The target was a HEPN domain-containing protein from Cyanobacteriota.

Target sequence: MNCQQQNLMSKATESLEAAKLLRDNQYFDYSVSRAYYTMFYLAEAFLEGEAKTFSSHTAVISAFGRDFAKLGKVPREFHRFLIDAQSLRQTGDYGKFQAISAYQANQQIENATKFLTFARDYFKEF

Starting nanobody sequence: DVQLVESGGGLVQPGGSLRLSCAASESKFSSYIMAWYRQGPGEQRELVAVILRNGDTTYADSVKGRFTISRDNAKNMVYLLMSNLRPEDTAVYYCNRLGRGPWGQGTQVTVSS

Co-folded model of the target and the binder:
Amino acid sequence: MNCQQQNLMSKATESLEAAKLLRDNQYFDYSVSRAYYTMFYLAEAFLEGEAKTFSSHTAVISAFGRDFAKLGKVPREFHRFLIDAQSLRQTGDYGKFQAISAYQANQQIENATKFLTFARDYFKEF
Amino acid sequence: DVQLVESGGGLVQPGGSLRLSCAASESKFSSYIMAWYRQGPGEQRELVAVILRNGDTTYADSVKGRFTISRDNAKNMVYLLMSNLRPEDTAVYYCNRLGRGPWGQGTQVTVSS
Repeated sequence: MNCQQQNLMSKATESLEAAKLLRDNQYFDYSVSRAYYTMFYLAEAFLEGEAKTFSSHTAVISAFGRDFAKLGKVPREFHRFLIDAQSLRQTGDYGKFQAISAYQANQQIENATKFLTFARDYFKEF
Repeated sequence: DVQLVESGGGLVQPGGSLRLSCAASESKFSSYIMAWYRQGPGEQRELVAVILRNGDTTYADSVKGRFTISRDNAKNMVYLLMSNLRPEDTAVYYCNRLGRGPWGQGTQVTVSS
């Protein structure tokens, strides 16, 4: 892992810790946002190994799906987790009649935990 | 026990700016996820901004683009720069570790013409 990948892995780890604390304090919309950023930073860490730069969150998510999930380099579910997390974060950020539930926050934290665990094992080989 | 002292509040006109400060007395300040909260008259305390140990931030929708949380780990300080203030920002502002008490006395911010 290069220095930027290490930084992104550290950001992911801290984001997940924040997501759990936010959930435990019933700030579920904040929790979902931090869980999304956990997985977003992980996707960036994979893409950084390919020396690519991106101008948007959508570009990062698309590239992760194309270059890693579709090619079988990572389980396809992690791309789905990232897409679903982005959609839920946007709903929570702007949708006043759709409150984020404890169940949704828990699910996002579980998904982010699986992704982080996989990423740690993946990058150990470097 | 962590002691937290908030300061920098005051009376300001709508559209004005203030910078709040939070001094922490604990040497392990750099290991904490820090937050600003606020409580208006007769309202519940609400989370306003969060700053992670690595400097990443998250904001309430009501303050995005107007408020900036920052930290100085060498000085054990957390700041909240508030710009384009509105009457609805009137509250007592508190800093704390994310999800934890105890609470300081807070600092009053009043936005009124």

The structures and outcomes described here are predictions from a structural model, plausible but never verified by experiment.

The first candidate carried I33A, numbered sequentially along the nanobody chain, and was classified as affinity-reducing in the prediction. I33, in CDR1, had packed against the target's A18, and with alanine there the binder could not be placed reliably. A lone methyl group was probably too short to reach an equally small partner. The starting sequence remained the working design.

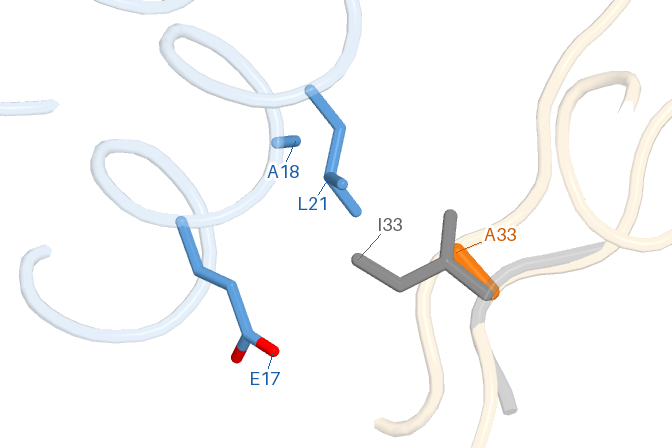
I33A overlaid on the earlier pose near target E17, A18 and L21, with the old side chain in gray, the new one in orange and target residues in blue. Throughout, dashed lines are the polar contacts of just the one model drawn; only those that persist from model to model count as bonds in the text.

Predicted affinity for the L98Y candidate went down, and the mutation was dropped. L98, in CDR3, had rested on the target's L21 and L22, whereas the tyrosine version gave no dependable binding geometry. A rigid ring tipped with a hydroxyl may have been too bulky for this pair of helical leucines.

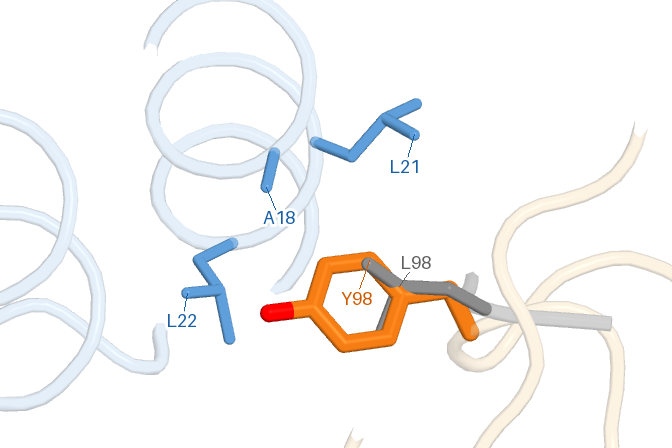
L98Y beside target A18, L21 and L22.

L52K destabilized the modelled complex and was discarded. The CDR2 leucine had lain against the target's E14, A18 and R34; with lysine, the binder's position became uncertain. Although lysine could in principle pair with E14, it would also bring positive charge toward R34 and give up leucine's branched hydrophobic shape.

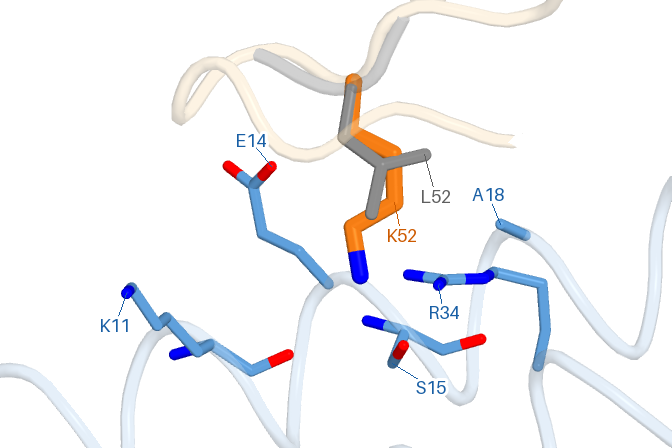
L52K overlaid on the earlier pose, among target K11, E14, S15, A18 and R34.

The D56Y candidate was expected to bind less tightly than the working design, which stayed in place. D56, in CDR2, had formed a salt bridge with the target's R34 and a hydrogen bond with its Y41. The tyrosine variant had no convincing pose, perhaps because a large ring could not present a polar group where those partners needed it.

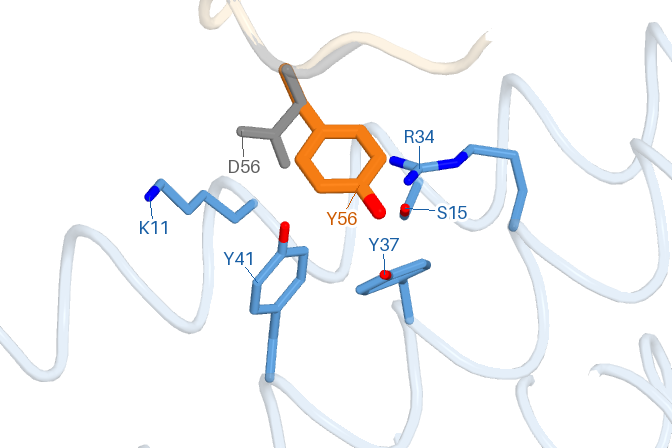
D56Y overlaid on the earlier pose, with target K11, S15, R34, Y37 and Y41.

Next came T58V, which diminished predicted binding and was set aside. T58, also in CDR2, had packed on the target's Y30 and hydrogen-bonded to R34, and the valine version could not be positioned with confidence. Valine has nearly the shape of threonine but a methyl in place of the hydroxyl, so the result suggested that a polar oxygen facing R34 mattered.

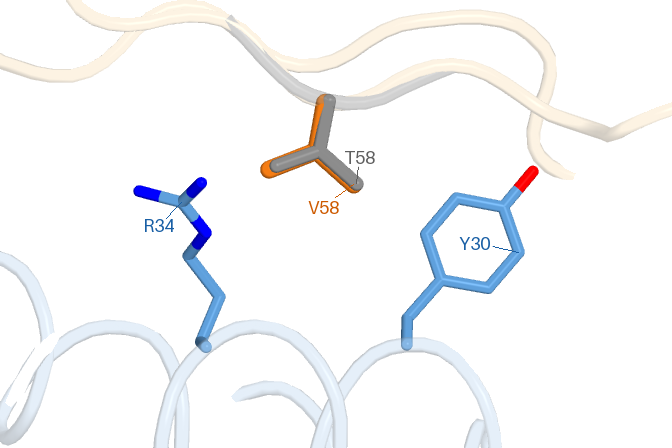
T58V overlaid on the earlier pose, next to target Y30 and R34.

L98F was classed as a mutation that reduced computed affinity, and it was not kept. The leucine's packing on the target's L21 and L22 gave way to an ill-defined complex. Since phenylalanine lacks tyrosine's hydroxyl and also scored below leucine, the ring itself was the likelier problem.

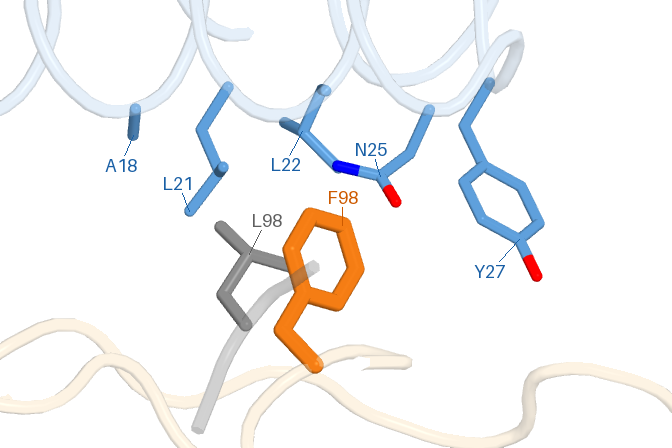
L98F with target A18, L21, L22, N25 and Y27.

For the candidate combining V50K, L52N, T58A and G99S, predicted affinity fell, leaving the working design unchanged. V50 in CDR2 and G99 in CDR3 had only grazed the target's L22 and N25, respectively, while L52 and T58 had both engaged R34. No trustworthy pose emerged. Losing the leucine's packing and the threonine's hydroxyl could have explained this, but the mutations were not separable.

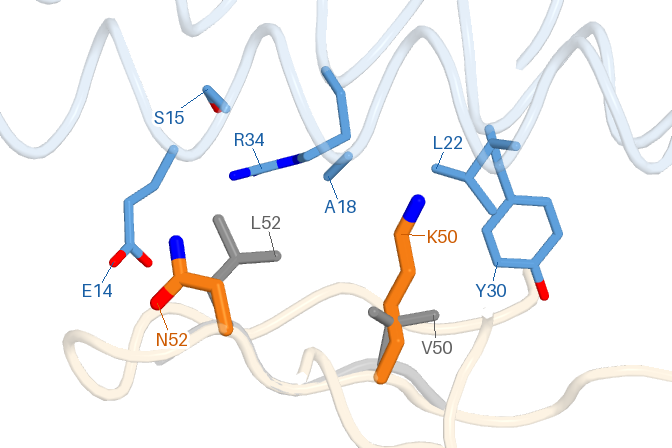
L52N and V50K overlaid on the earlier pose, near target E14, A18, L22, Y30 and R34.

Together, L52R, T57Y, T58R and G99A made the computed complex less stable and were rejected. T57 in CDR2, like G99, had been at the fringe of the interface, just brushing the target's R34. The variant's placement was unresolved. Arginines at 52 and 58 would have flanked R34 with like charges, a plausible cause that this group could not establish.

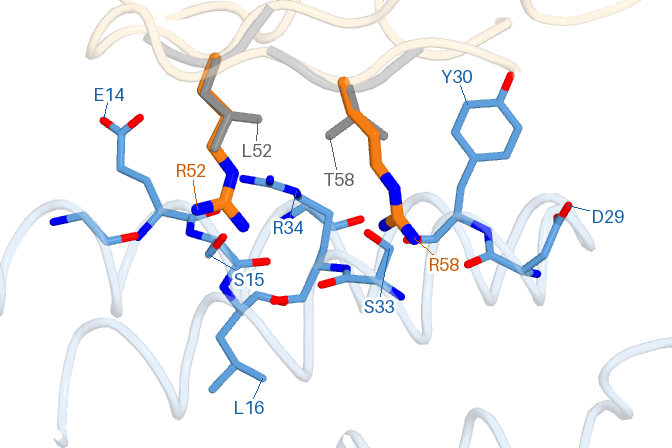
L52R and T58R overlaid on the earlier pose, around target E14, A18, Y30, S33 and R34.

A candidate with L52F, N54S, T57I and T58Y was predicted to hold the target more weakly than the working design and went no further. N54, in CDR2, had packed on the target's E14 and made a hydrogen bond to it involving the backbone. The model found no reliable arrangement for the variant. New rings at 52 and 58 might have crowded the surface around the target's Y30 and R34, though no single mutation could be blamed.

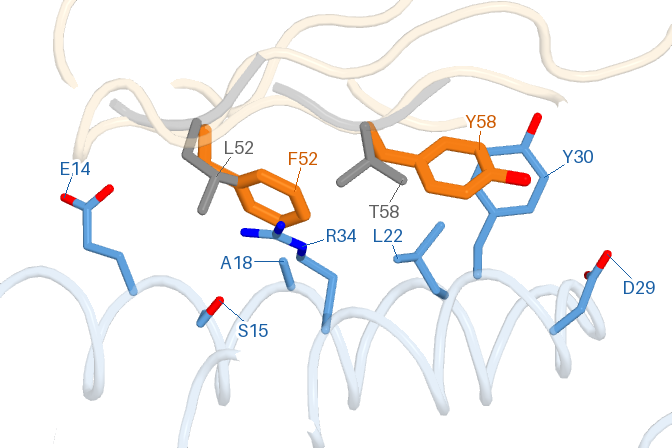
L52F and T58Y overlaid on the earlier pose, near target E14, A18, Y30 and R34.

When L98V was examined, predicted binding was greatly enhanced, and this candidate became the working design. Where leucine had packed on the target's L21 and L22, valine packed on L21. Elsewhere, the binder's I33 gained packing on L21, and its N54 gained a hydrogen bond to the target's E14. The shorter side chain seemed to let the nanobody settle closer to the helix, which would also fit the poorer results with aromatic rings. Trimming one residue can improve the contacts of others.

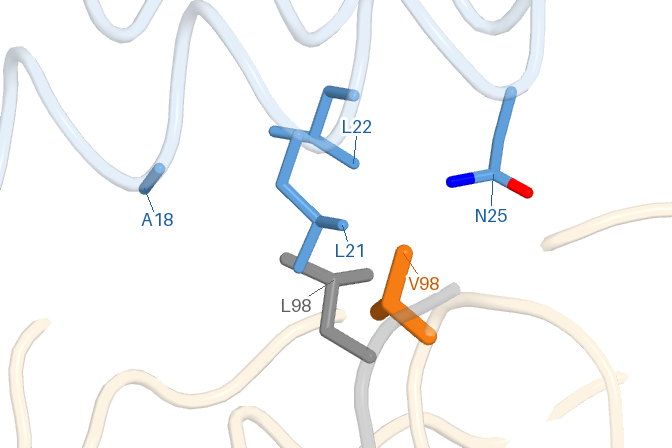
L98V beside target A18, L21, L22 and N25.

The model classified T58E as affinity-enhancing, and it joined L98V in the working design. Glutamate preserved the packing on the target's Y30, replaced the hydrogen bond to R34 with a salt bridge, packed along that arginine and hydrogen-bonded to S33. Its methylene groups and carboxylate apparently suited a site that was both aromatic and positively charged, whereas valine had offered only a nonpolar surface.

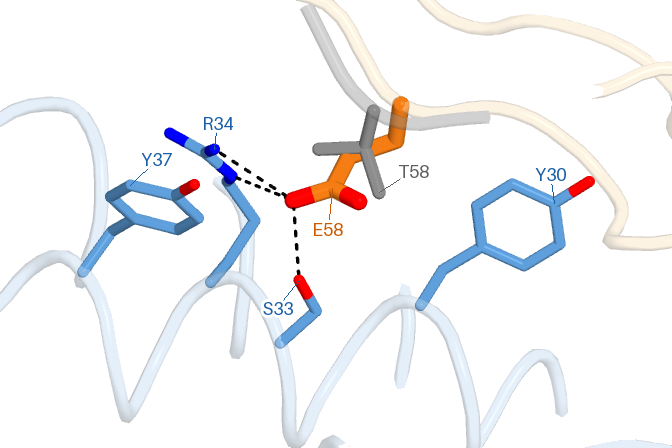
T58E among target Y30, S33, R34 and Y37.

Predicted affinity for the R100K candidate stayed about the same, so the working design kept arginine. Neither residue at this CDR3 position made a lasting contact with the target, and exchanging one positive side chain for another presumably had little to act on.

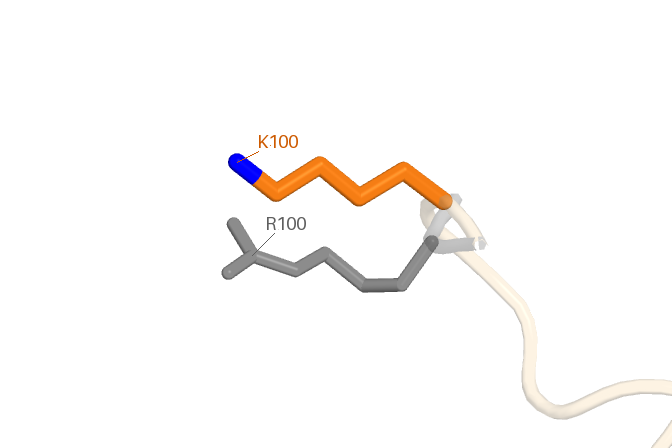
R100K, with no target residue near enough to be drawn.

I33R strongly destabilized the predicted complex and was abandoned. Isoleucine had by now been packing on both A18 and L21 of the target, and arginine left the binder without a well-defined pose. A long, charged side chain probably fitted badly on this nonpolar patch. Taken with I33A, the result pointed to a need for a medium-sized hydrophobic residue.

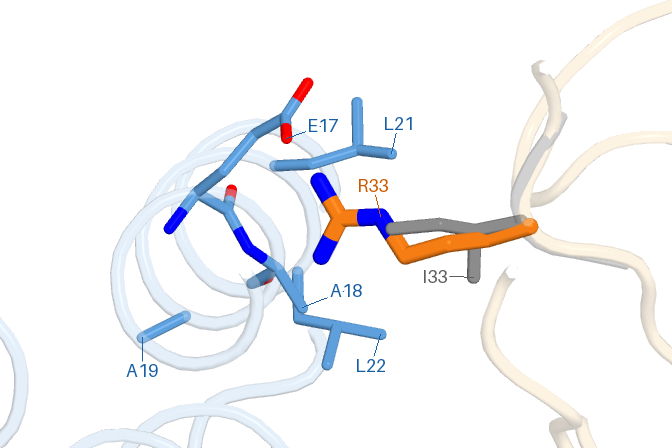
I33R overlaid on the earlier pose, near target E17, A18, A19, L21 and L22.

The candidate bearing I33F, V50G, L52R and Y59H was expected to bind far less tightly than the working design and was not adopted. I33 and L52 had shared the target's A18, V50 had come to pack on its Y30, and Y59 in CDR2 had only skimmed Y30. No credible pose remained. Several hydrophobic contacts were disturbed at once, so their individual importance could not be read from this result.

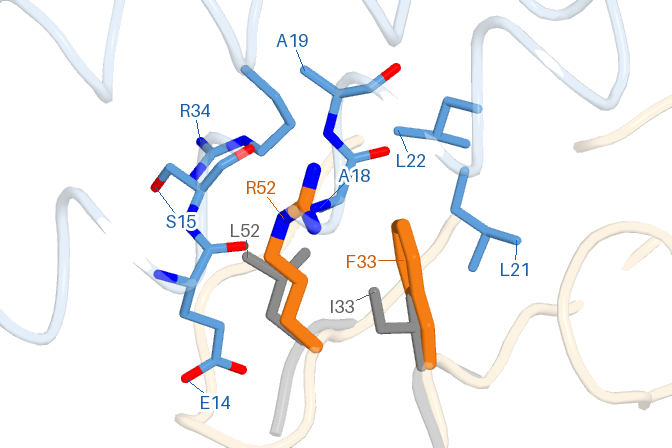
L52R and I33F overlaid on the earlier pose, with target E14, A18, L21, L22 and R34.

The next candidate combined R53H, D56G, E58D and Y59F, which sharply diminished predicted binding and were all dropped. In CDR2, R53 had formed salt bridges with the target's E14 and E17, along with packing and a backbone hydrogen bond at E14; histidine hardly reached E14. Glycine at 56 lost the bonds to the target's R34 and Y41. The shorter D58 retained the salt bridge, the S33 hydrogen bond and the Y30 contact, but no longer packed on R34. Position 59 stayed marginal, and the binder's L52 lost its packing on E14. The decline probably reflected these losses across CDR2 together.

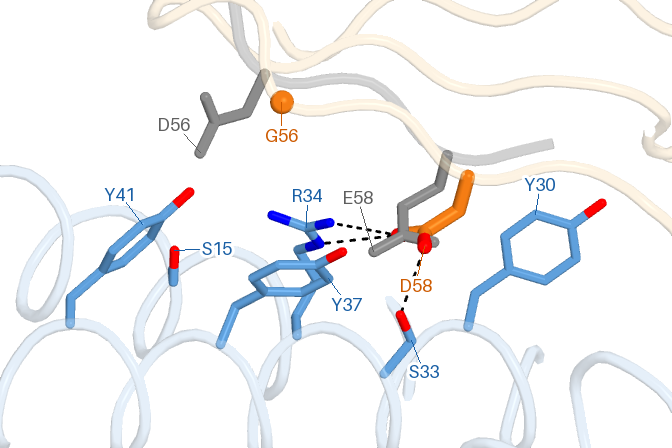
E58D and D56G near target S15, Y30, S33, R34, Y37 and Y41.

V98E was classified as strongly affinity-reducing in the model, and valine stayed. In the working design V98 lay against the target's L21 and Y27, while the glutamate variant could not be docked with any certainty. A carboxylate there would probably have shed water without finding a compensating charge, so this position seemed to need a side chain both compact and nonpolar.

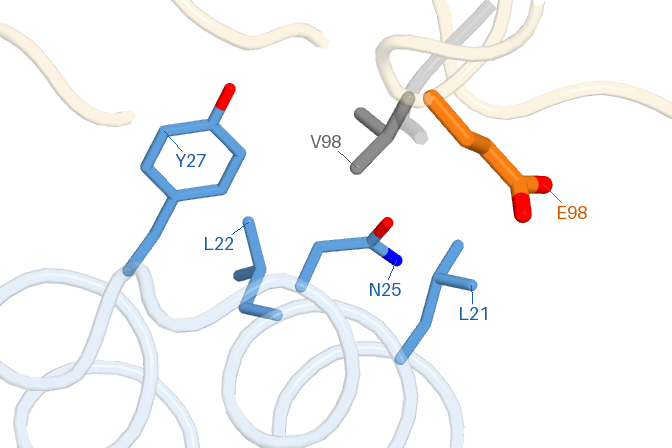
V98E overlaid on the earlier pose, beside target L21, L22, N25 and Y27.

With G99D, predicted affinity was essentially unchanged, and the mutation was not carried forward. Glycine had scarcely met the target's N25, and aspartate packed on L21 instead. The added contact brought no evident benefit, perhaps because a charged group gains little from lying against a leucine.

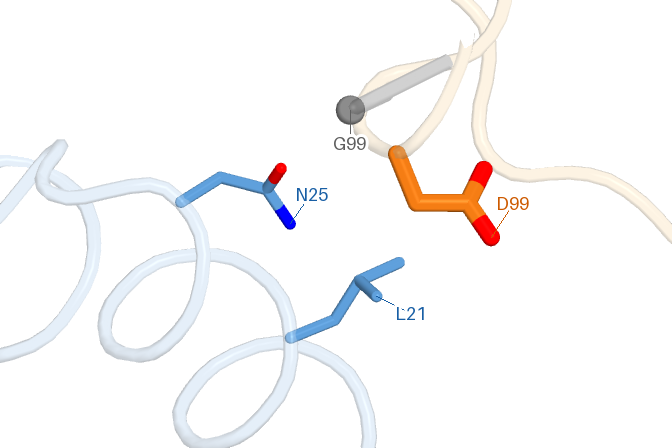
G99D next to target L21 and N25.

R53K left the stability of the modelled complex about where it was, and the working design retained arginine. Lysine kept the packing and backbone hydrogen bond at the target's E14 but lacked the salt bridges to E14 and E17. Those ion pairs therefore appeared dispensable, as can happen when charges are already well solvated by water.

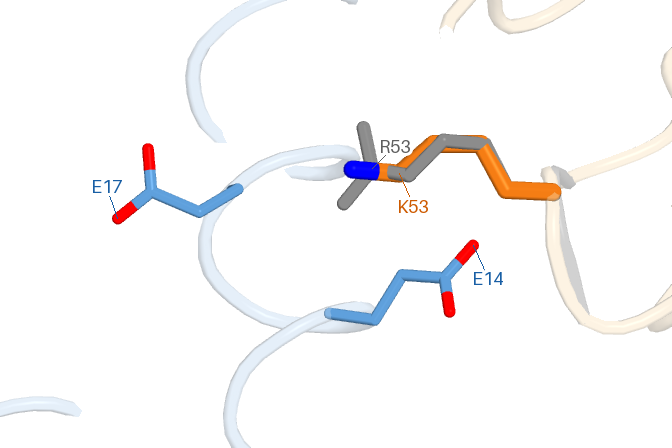
R53K with target E14 and E17.

A candidate carrying N54D, D56Q, G99T and R100K was predicted to bind more tightly than the working design and replaced it. Q56 gave up the salt bridge but hydrogen-bonded to the target's R34, Y41 and K11 backbone, and also packed on Y41. An amide can both donate and accept hydrogen bonds, which may have suited this mixed polar site. In CDR3, T99 made a backbone hydrogen bond with the target's Y27, and K100 packed on N25 and Y27. The binder's framework Y37 also regained the packing on Y27 seen at the start.

There were apparent costs as well. D54 still packed on the target's E14 but lost its hydrogen bonds and placed a like charge nearby, and the binder's E58 stopped packing on R34. The gain belonged to the group as a whole, especially as R100K alone had been neutral in the prediction.

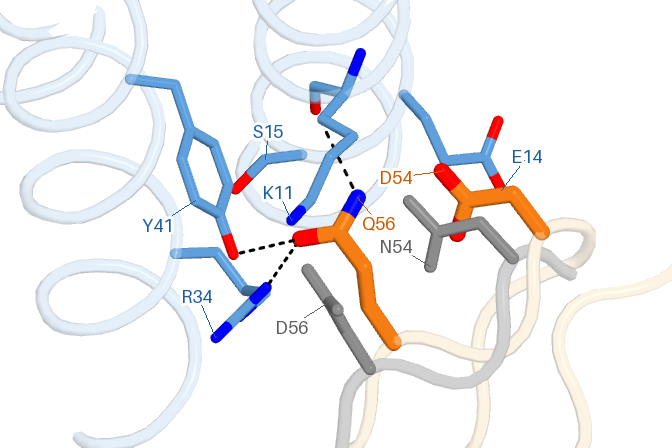
D56Q and N54D among target K11, E14, S15, R34 and Y41.

This last working design was the best overall. It carried N54D, D56Q, T58E, L98V, G99T and R100K, had a confidently modelled interface, and was predicted to bind far better than the starting nanobody.

Final sequence: DVQLVESGGGLVQPGGSLRLSCAASESKFSSYIMAWYRQGPGEQRELVAVILRDGQTEYADSVKGRFTISRDNAKNMVYLLMSNLRPEDTAVYYCNRVTKGPWGQGTQVTVSS

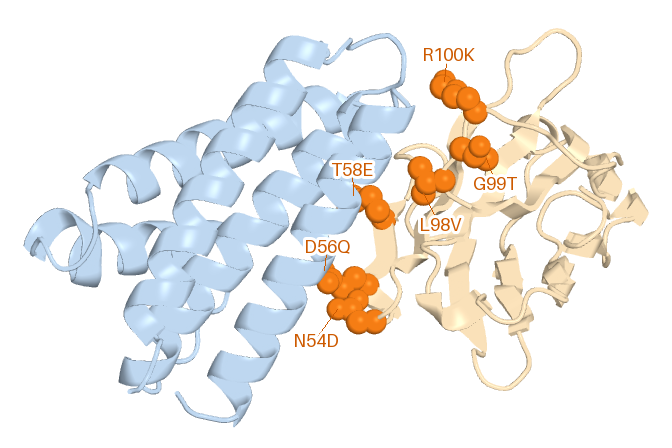
The whole final complex, with the target in pale blue, the binder in pale orange and the side chains that differ from the start as orange spheres.

For this target, the predictions favored closely sized hydrophobic side chains along the helix bearing A18, L21 and L22: isoleucine at binder position 33, leucine at 52 and, above all, a compact valine at 98. They disfavored aromatic rings or glutamate at 98, alanine or arginine at 33, and lysine at 52.

Around the target's S33, R34 and Y41, the predictions favored polar side chains with enough reach. Glutamate at 58 was the clearest case, and glutamine at 56 was part of an improved combination, while valine at 58 and tyrosine at 56 were choices to avoid. Position 53 accepted arginine or lysine, both of which maintained packing and a backbone hydrogen bond at the target's E14. Aspartate at 54 was tolerated within its group but never shown to help.

The target's Y27 and Y30 were covered by binder residues Y37, L47, V50 and A60, with T99 and K100 adding contacts at Y27, and the framework's K64 paired with the target's D93. These contacts were not tested in isolation, but they belonged to the favored pose and would be reasonable to preserve while fitting small nonpolar groups to the helix and hydrogen-bond acceptors to R34.